Tuning a minibinder against a bacterial diguanylate cyclase

A tryptophan near the start of the target sequence is the most distinctive residue of this site. It sits on a helix, beside loops that supply phenylalanines, prolines and basic side chains. The target is a bacterial diguanylate cyclase, possibly a single domain of it, and the binder is an 81-residue minibinder with four helices.

Target sequence: MFEFWNAIKKQRFEEEVKKIEDEISRSKRFNYSFGVFVVDISHTTPKGISNLMPGKTISFHLMRKYIRGYDKLFGPFFRRYYIILPQSDRNAVNAVKQRIYKLAEEYNWGDLSIGEAVYDEDGKSALALLDTAISRLSS

Starting binder sequence: SFEELKKKYSSEEINEAADVAYDELNRVREEKGLPDAGDDVSKFSKEEWLEAFEKAKAILESFGFRKAADIIDYLLKEAAQ

A model of the two together, with the target as the first chain:
């Protein structure tokens, strides 16, 4: 049982790293920055009224609605979402962060935590960006 | 094993099964008044795993996600050994 969960957790992390690496490659090619969010919902209300479709919890649908169509949303797994915000500078990333917090307040989700990182201000590798975003979850 | 599942199922199908099963694990713990385990899966008891996986299988079957339900069934049978 724990072997399966450790394996899927490792695979999900590797998939996130690859997606961030792909965005780094695009950002270098076109000379723009991008944002990464880690969104922790561990302390939000239970998601008992999902539509019971895999990957389509109420929190997923609300996140999808309030980010741009070309923003990438992954999760939830282990009660975290990961968001890639292409072509976004620090100001744009901060605006989206505040919009997600406002959404959480409006729908009475409870204590949502967001950690952000901006390529390449906060790191030049996927691991550096993820580490930065994760370190900001409790701030 | 996870490696045997990867031979037969896509990453997306395995993730679908895992996502539903994880949601049910947390619901089982919530019914018992236990805190959310977060990403520490070692906090789930074998009884919680089995109860949650049976519920997750039933949910996936009811929505017609047969491959994901088969993944859960495989894991249940592997645990019985």
């Amino acid at each position: 049982m724990f072997e399966f969960w450790n394996a899927i957790k490792k695979q999900r992390f590797e998939e996130e790293v690859k997606k961030i690496e792909d965005e780094i490659s695009r950002s270098k090619r076109f000379n723009y920055s991008f944002g990464v969010f880690v969104v922790d919902i561990s302390h939000t209300t239970p998601k008992g009224i999902s539509n019971l479709m895999p990957g389509k919890t109420i929190s997923f649908h609300l996140m999808r609605k309030y980010i741009r169509g070309y923003d990438k949303l992954f999760g939830p797994f282990f009660r975290r979402y990961y968001i890639i915000l292409p072509q976004s500078d620090r100001n744009a990333v901060n605006a989206v962060k505040q919009r997600i917090y406002k959404l959480a307040e409006e729908y009475n989700w409870g204590d949502l935590s967001i950690g952000e990182a901006v390529y390449d201000e906060d790191g030049k590798s996927a691991l550096a960006l993820l580490d930065t975003a994760i370190s900001r979850l409790s701030s | 094993s996870f490696e045997e599942l990867k031979k037969k199922y896509s990453s997306e199908e395995i993730n679908e099964a895992a996502d539903v099963a994880y949601d049910e694990l947390n619901r089982v713990r919530e019914e018992k008044g236990l805190p959310d385990a977060g990403d520490d899966v070692s906090k789930f008891s074998k009884e919680e795993w089995l109860e949650a996986f049976e519920k997750a299988k039933a949910i996936l079957e009811s929505f017609g996600f047969r491959k994901a339900a088969d993944i859960i069934d495989y894991l249940l049978k592997e645990a019985a050994q």

Every structure and outcome here reflects a computed view of the interface, not a laboratory measurement. Each variant is made from the best design so far, called the parent. Target residues are always marked as such, and all others belong to the binder.

1. The first variant pairs D39E with L60R. D39, in a loop, rests against target K9 and F78 and forms a salt bridge with that lysine, while L60 on helix 3 only grazes target P54. Under these replacements, predicted affinity moves downward. The variant cannot be placed reliably on the target, so contacts do not show whether the longer acid or the new positive charge is responsible.

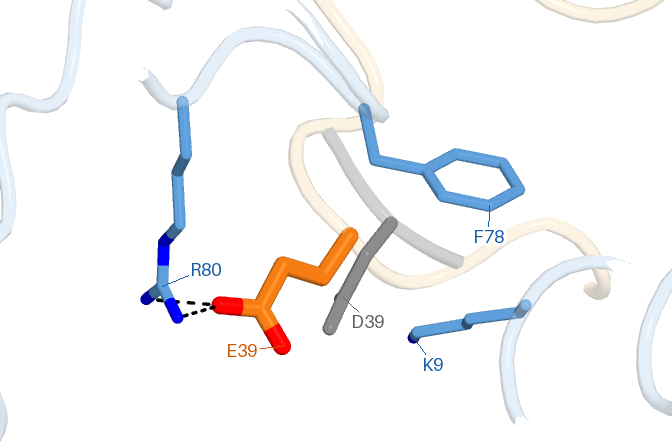
D39E with target K9, F78 and R80, showing the old side chain in gray, the new one in orange and target residues in blue. Only one of the repeated predictions is pictured each time, with dashes for its possible hydrogen bonds; only those that persist from model to model count as bonds in the text.

2. D23E lengthens an acid on helix 2 that has no consistent target contact. Adding it should leave binding about the same, and it is not kept. E23 forms a salt bridge with target R79, but N15 loses target R12 and L25 loses target W5, so gain and loss may cancel.

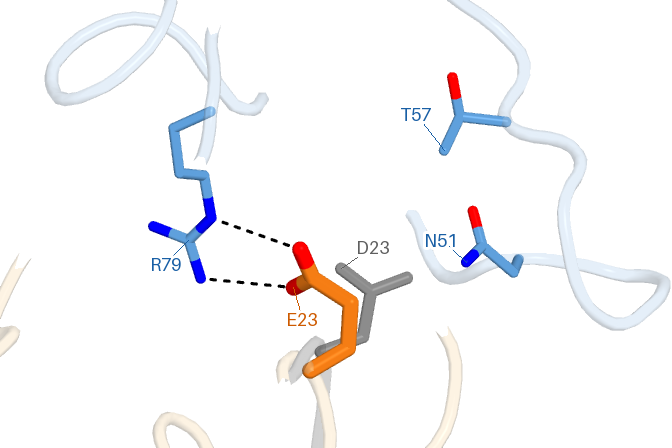
D23E with target N51, T57 and R79.

3. A18V, L25N, D39E and F53W come together. A18 and L25 on helix 2 and F53 on helix 3 all touch target W5, while D39 pairs with target K9. After these replacements, modelled affinity is lower. No dependable binding geometry emerges. Disturbed packing around the target tryptophan is plausible, but no replacement can be singled out.

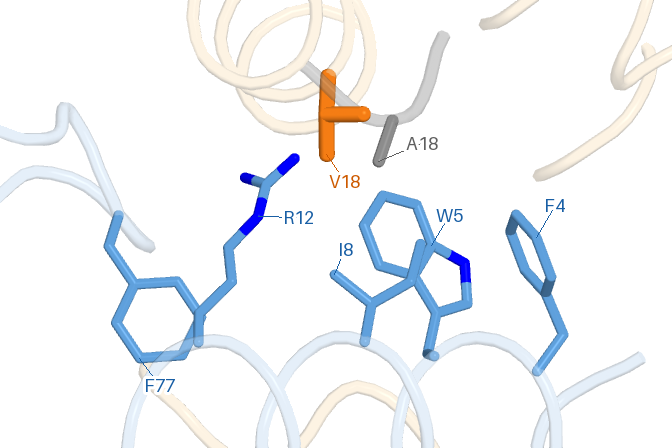
A18V with target F4, W5, I8, R12 and F77.

4. Next are A18Q, E30Q, D36N and F65I. A18 lies against target F4 and W5, and E30 has no regular partner. In the loops, D36 pairs with target R79 and F65 touches target P54. This binder is predicted to engage the target far less tightly than the parent does. Its placement is uncertain, though a polar glutamine among aromatic rings and the removal of a salt bridge are both possible costs.

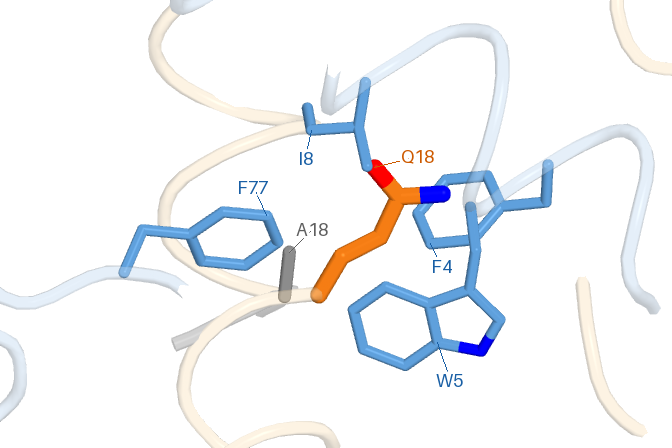
A18Q, laid onto the earlier design's pose, with target F4, W5, I8 and F77.

5. This variant carries D19I, V41W, W49K and F63P. D19 on helix 2 pairs with target R12, and loop residue V41 touches target W5 and F78. On helix 3, W49 meets target M1 and F63 meets target L52 and M53. Relative to the parent, predicted binding deteriorates. There are no trustworthy contacts to read, but proline may disrupt the helix and tryptophan may crowd the loop.

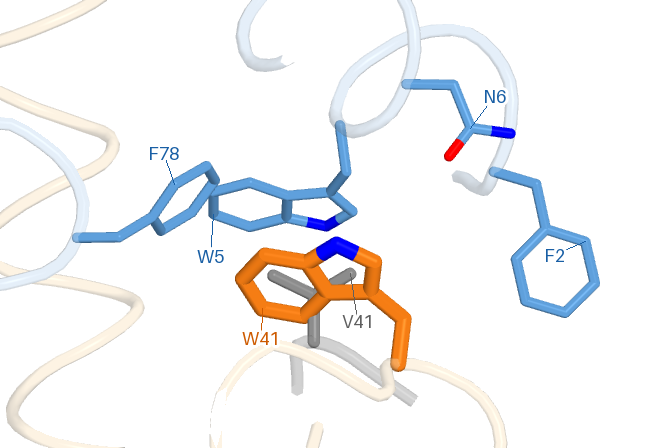
V41W with target F2, W5, N6 and F78.

6. The replacements are L5I, A21H, F65M and A79S. L5 on helix 1 touches target F4, A21 on helix 2 touches target W5, and F65 touches target P54. A79 on helix 4 has no lasting contact. If these go ahead, the parent is expected to remain the better binder. The modelled complex is too uncertain to say why, although histidine may need more room than alanine leaves.

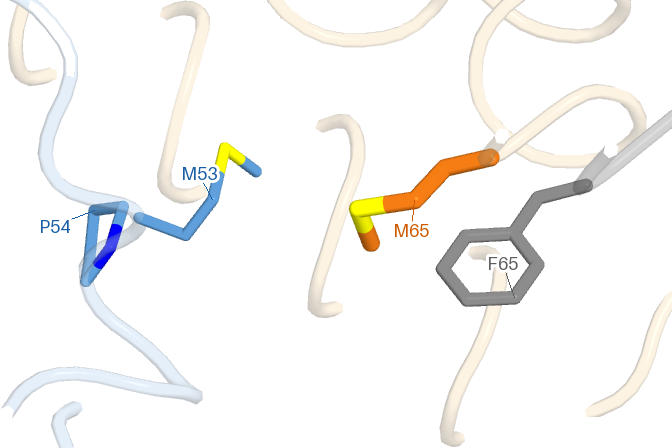
F65M with target M53 and P54.

7. A18L, D39F, V41L and L75I all change residues facing the target's first helix. A18 and V41 touch target W5, D39 pairs with target K9, and L75 on helix 4 touches target F4. Under this set, computed affinity moves sharply downward. No clear docked arrangement remains. Extra bulk around the target tryptophan and loss of the acid are reasonable suspects.

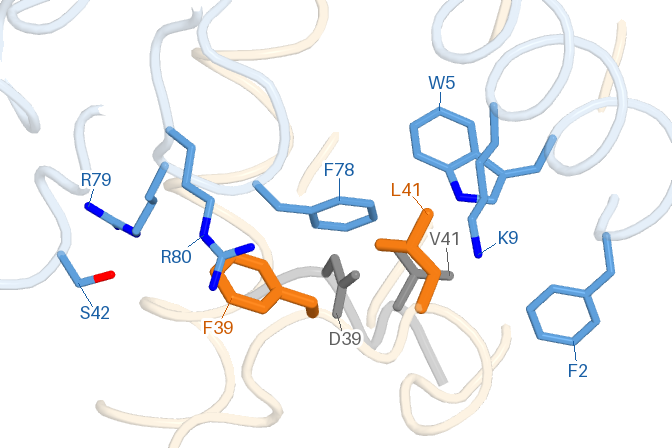
D39F and V41L with target F2, W5, K9, F78 and R79.

8. D19N and V20F alter neighbors on helix 2, where D19 forms a salt bridge with target R12 and V20 leans on target P54. Adding them should make binding weaker. The geometry is unresolved, leaving the lost charge and the larger ring as candidates that cannot be separated.

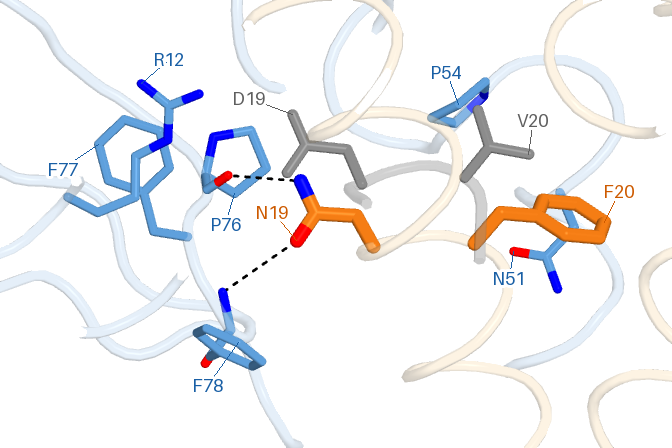
D19N and V20F with target R12, P54, F77 and F78.

9. L5F alone changes the leucine that lies against target F4. After this replacement, predicted affinity is lower, so the starting design is still the parent. The effect belongs to position 5, although there is no reliable structure to explain it. A rigid ring may fit this space less well than leucine, even with an aromatic partner nearby.

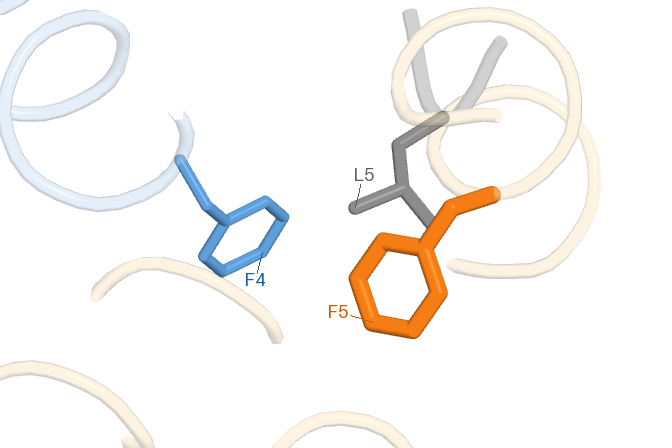
L5F with target F4.

10. N15Y and Y22M both sit on helix 2. N15 touches target R12, and Y22 touches target W5, F78 and R79. The binder bearing both is predicted to engage the target more tightly, and it becomes the parent. Y15 lies against target I8, R12, E15 and F77 and hydrogen-bonds to target Q11 and E15, while M22 keeps target W5 and F78. Nearby, D19 trades its salt bridge with target R12 for a hydrogen bond to the backbone of target F78. Tyrosine probably suits position 15 because a ring with a hydroxyl can serve both nonpolar and polar neighbors, though this variant does not isolate it.

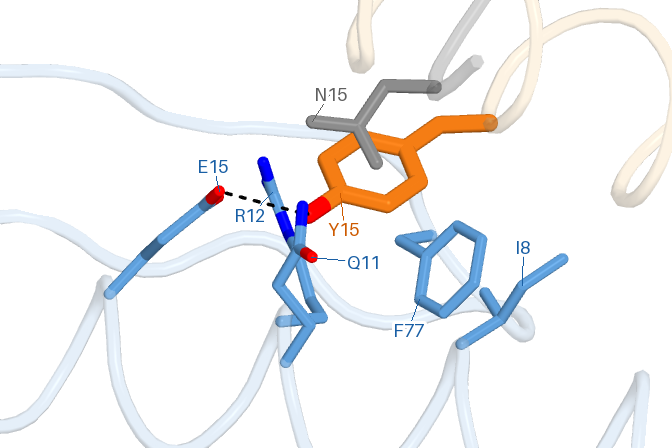
N15Y with target I8, Q11, R12, E15 and F77.

11. D23E is tried on the new parent, in which D23 already forms a salt bridge with target R79. Relative to that parent, modelled binding persists essentially unchanged, and the replacement is dropped. E23 makes the same bridge, so the extra length appears to add little.

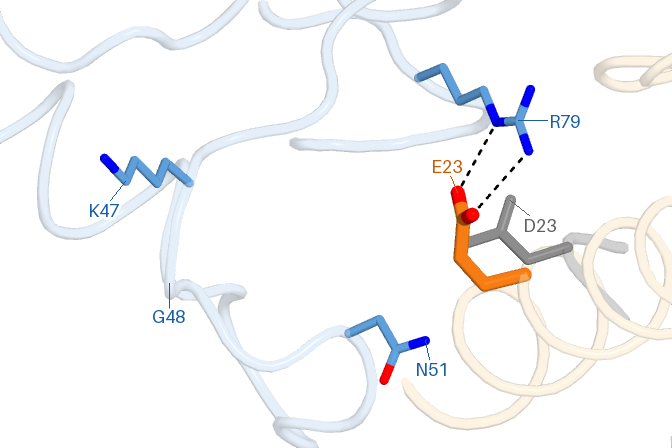
D23E with target K47, G48, N51 and R79.

12. This variant combines L5S, E12D, L60V and F63S. L5 touches target F4 and F63 touches target M53, while E12 on helix 2 and L60 have no consistent partners. If these go ahead, the parent should be the better binder. S5 only brushes target F4, V60 only brushes target I49, and D12 and S63 make no lasting contact. Elsewhere, I14 shifts from target F4 to target I8, and A21 loses target W5. Thinner hydrophobic packing is the likely cost, but it cannot be assigned to one position.

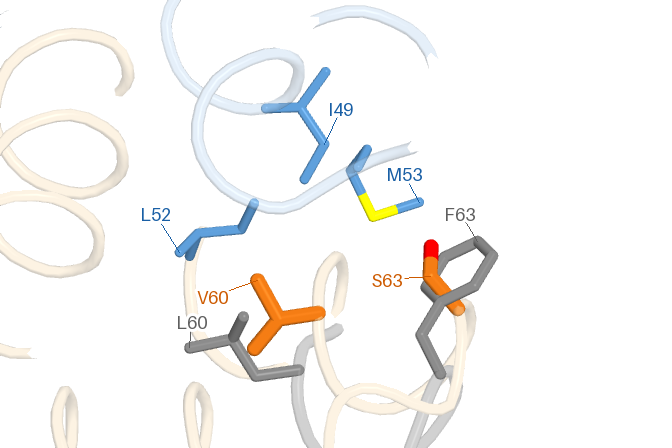
F63S and L60V with target I49, L52 and M53.

13. Y15I comes with F63Y. Y15 both packs against the target and hydrogen-bonds to it, and F63 rests on target M53. After these replacements, computed affinity is lower. Y63 keeps its partner, and I15 still touches target I8, R12 and F77. However, the hydrogen bonds to target Q11 and E15 disappear, as do those from K6 and S11 to target Q11. This suggests that position 15 benefits from polar contacts as well as bulk.

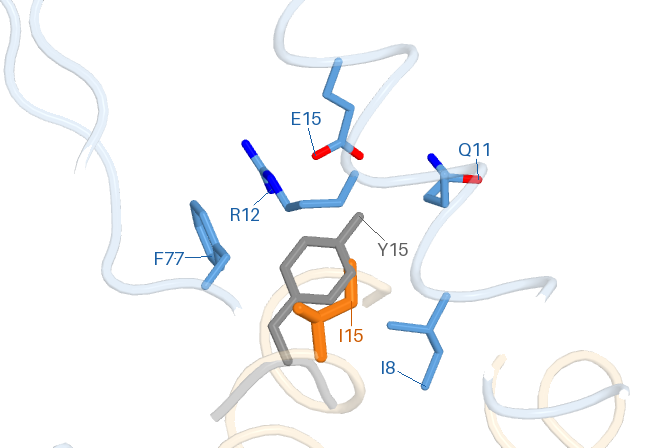
Y15I with target I8, Q11, R12, E15 and F77.

14. W49V and F53M replace aromatic residues on helix 3. W49 touches target M1, F2 and W5, and F53 touches target M1 and W5. This binder is expected to engage the target about as tightly as the parent does, and it is not carried forward. Both new side chains lose target W5 but keep their other partners, and L50 picks up target M1. This edge of the interface seems to tolerate smaller residues.

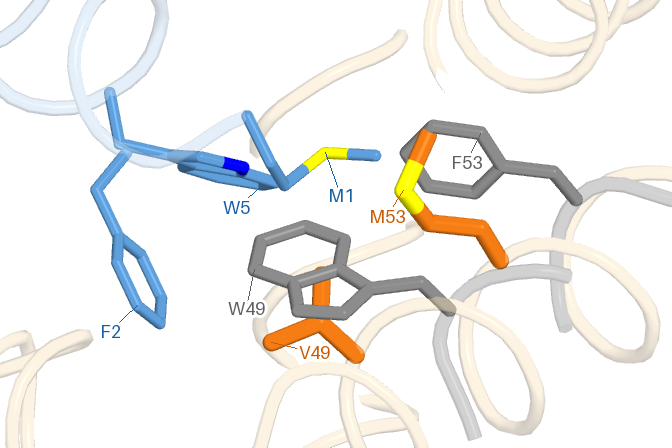
W49V and F53M with target M1, F2 and W5.

15. W49R alone puts a charged side chain in place of the tryptophan that touches target M1, F2 and W5. Relative to the parent, predicted binding improves, and W49R is kept. R49 touches only target M1, while S42 gains target F2 and L75 gains target W5. Against that, A21 loses target W5, F53 loses target M1, and E12 nears the like charge of target E15. The contacts do not clearly explain the gain, which may come from a small resettling of the binder.

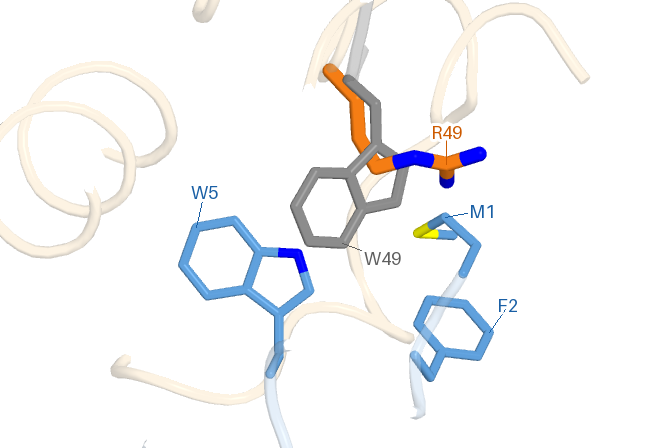
W49R with target M1, F2 and W5.

16. D19M, M22Y, D23E and I59L come together. In this parent's model, D19 and D23 both pair with target K56, and D19 also touches target F77 and hydrogen-bonds to the backbone of target F78. M22 touches target W5 and F78, and I59 on helix 3 touches target L52. If these go ahead, the parent is predicted to be outperformed, so all four are kept. M19 lies against target F77 and F78, the restored Y22 meets target F78 and R79, E23 pairs with target R79, and L59 touches target M53. V20, L60 and F65 also gain target P54. Flexible, nonpolar methionine plausibly suits the phenylalanine pair, but its share is not isolated. D23E alone made no clear difference in earlier parents.

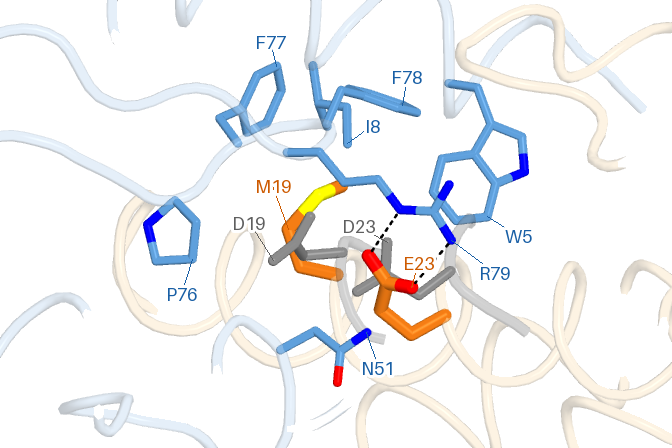
D19M and D23E with target P76, F77, F78 and R79.

17. F63S is joined by D70S and I71T. F63 touches target M53, while D70 and I71 on helix 4 have no regular target contact. Under these replacements, modelled affinity moves upward, and the variant becomes the parent. S63 touches target I49, and S70 and T71 remain without partners. E12 gains a salt bridge with target K56, Y15 gains a hydrogen bond to the backbone of target R12, and I14 and A18 lose target F4. F63S was also in variant 12, which was predicted to bind more weakly, so the benefit may depend on context or on the helix 4 replacements.

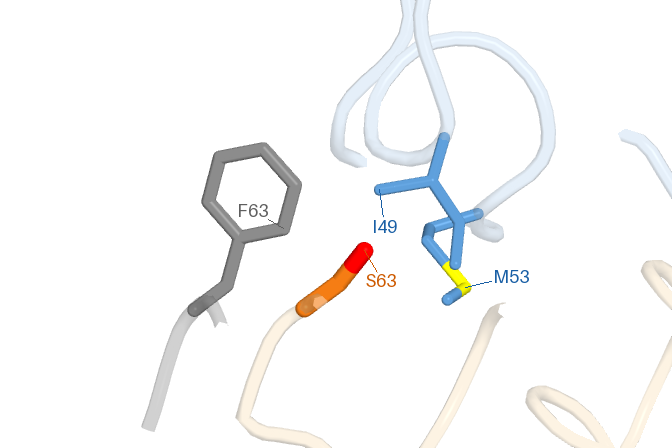
F63S with target I49 and M53.

18. M19A is paired with F53W. M19 now touches target P54, F77 and F78, and F53 touches target W5. Adding these replacements should make binding much weaker. A19 reaches only target P54, and W53 touches target E3 and W5. D39 loses target F78 and its backbone hydrogen bond to target W5, and R49 loses its contact with target F2. Uncovering the phenylalanines is a likely cost, but the larger ring at position 53 may also displace its neighbors.

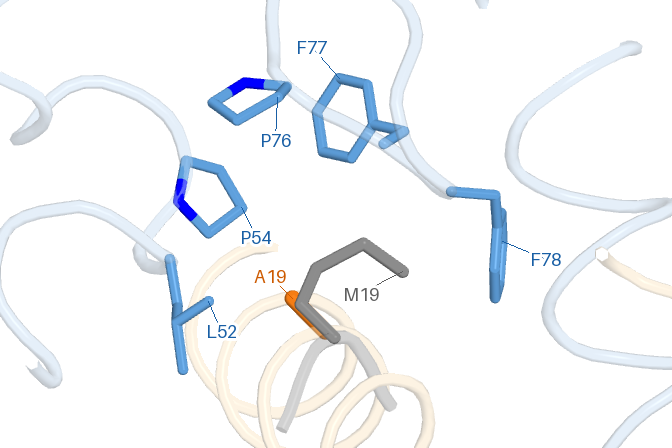
M19A with target L52, P54, P76, F77 and F78.

The best design overall is variant 17, which is predicted to bind far better than the start and has a confidently modelled interface. It carries N15Y, D19M, D23E, W49R, I59L, F63S, D70S and I71T, with position 22 back at its original tyrosine.

Final binder sequence: SFEELKKKYSSEEIYEAAMVAYEELNRVREEKGLPDAGDDVSKFSKEERLEAFEKAKALLESSGFRKAASTIDYLLKEAAQ

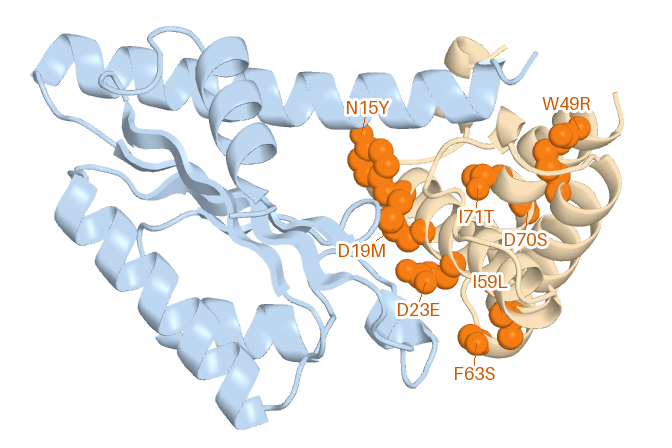
The whole final complex, with the target in pale blue, the binder in pale orange and side chains that differ from the start as orange spheres.

The predictions favor a binder that covers target F4, W5 and I8 with closely fitting nonpolar side chains. Here these include F2, L5, I14, A18, A21, L25, V41, F53 and L75, while E78 hydrogen-bonds to the backbone at the start of that target helix. Helix 2 carries much of the interface. Its favored combination is a tyrosine at 15 that both packs and hydrogen-bonds, a long nonpolar residue at 19 against target F77 and F78, and a tyrosine at 22 reaching target W5, F78 and R79. V20 and F65 cover the patch around target I49 and M53. Acids meet the surrounding basic residues: E12 and E16 for target K56, E23 for target R79, and D39 for target K9. An added salt bridge does not by itself guarantee a predicted gain, and positions 49 and 63 need not be aromatic.

The predictions argue against phenylalanine at 5, the one unfavorable replacement tested alone. More tentatively, since the evidence comes from combinations, they favor keeping 18 and 21 small, avoiding extra bulk at 20, 39, 41 and 53, and preserving both the tyrosine at 15 and the reach of the methionine at 19.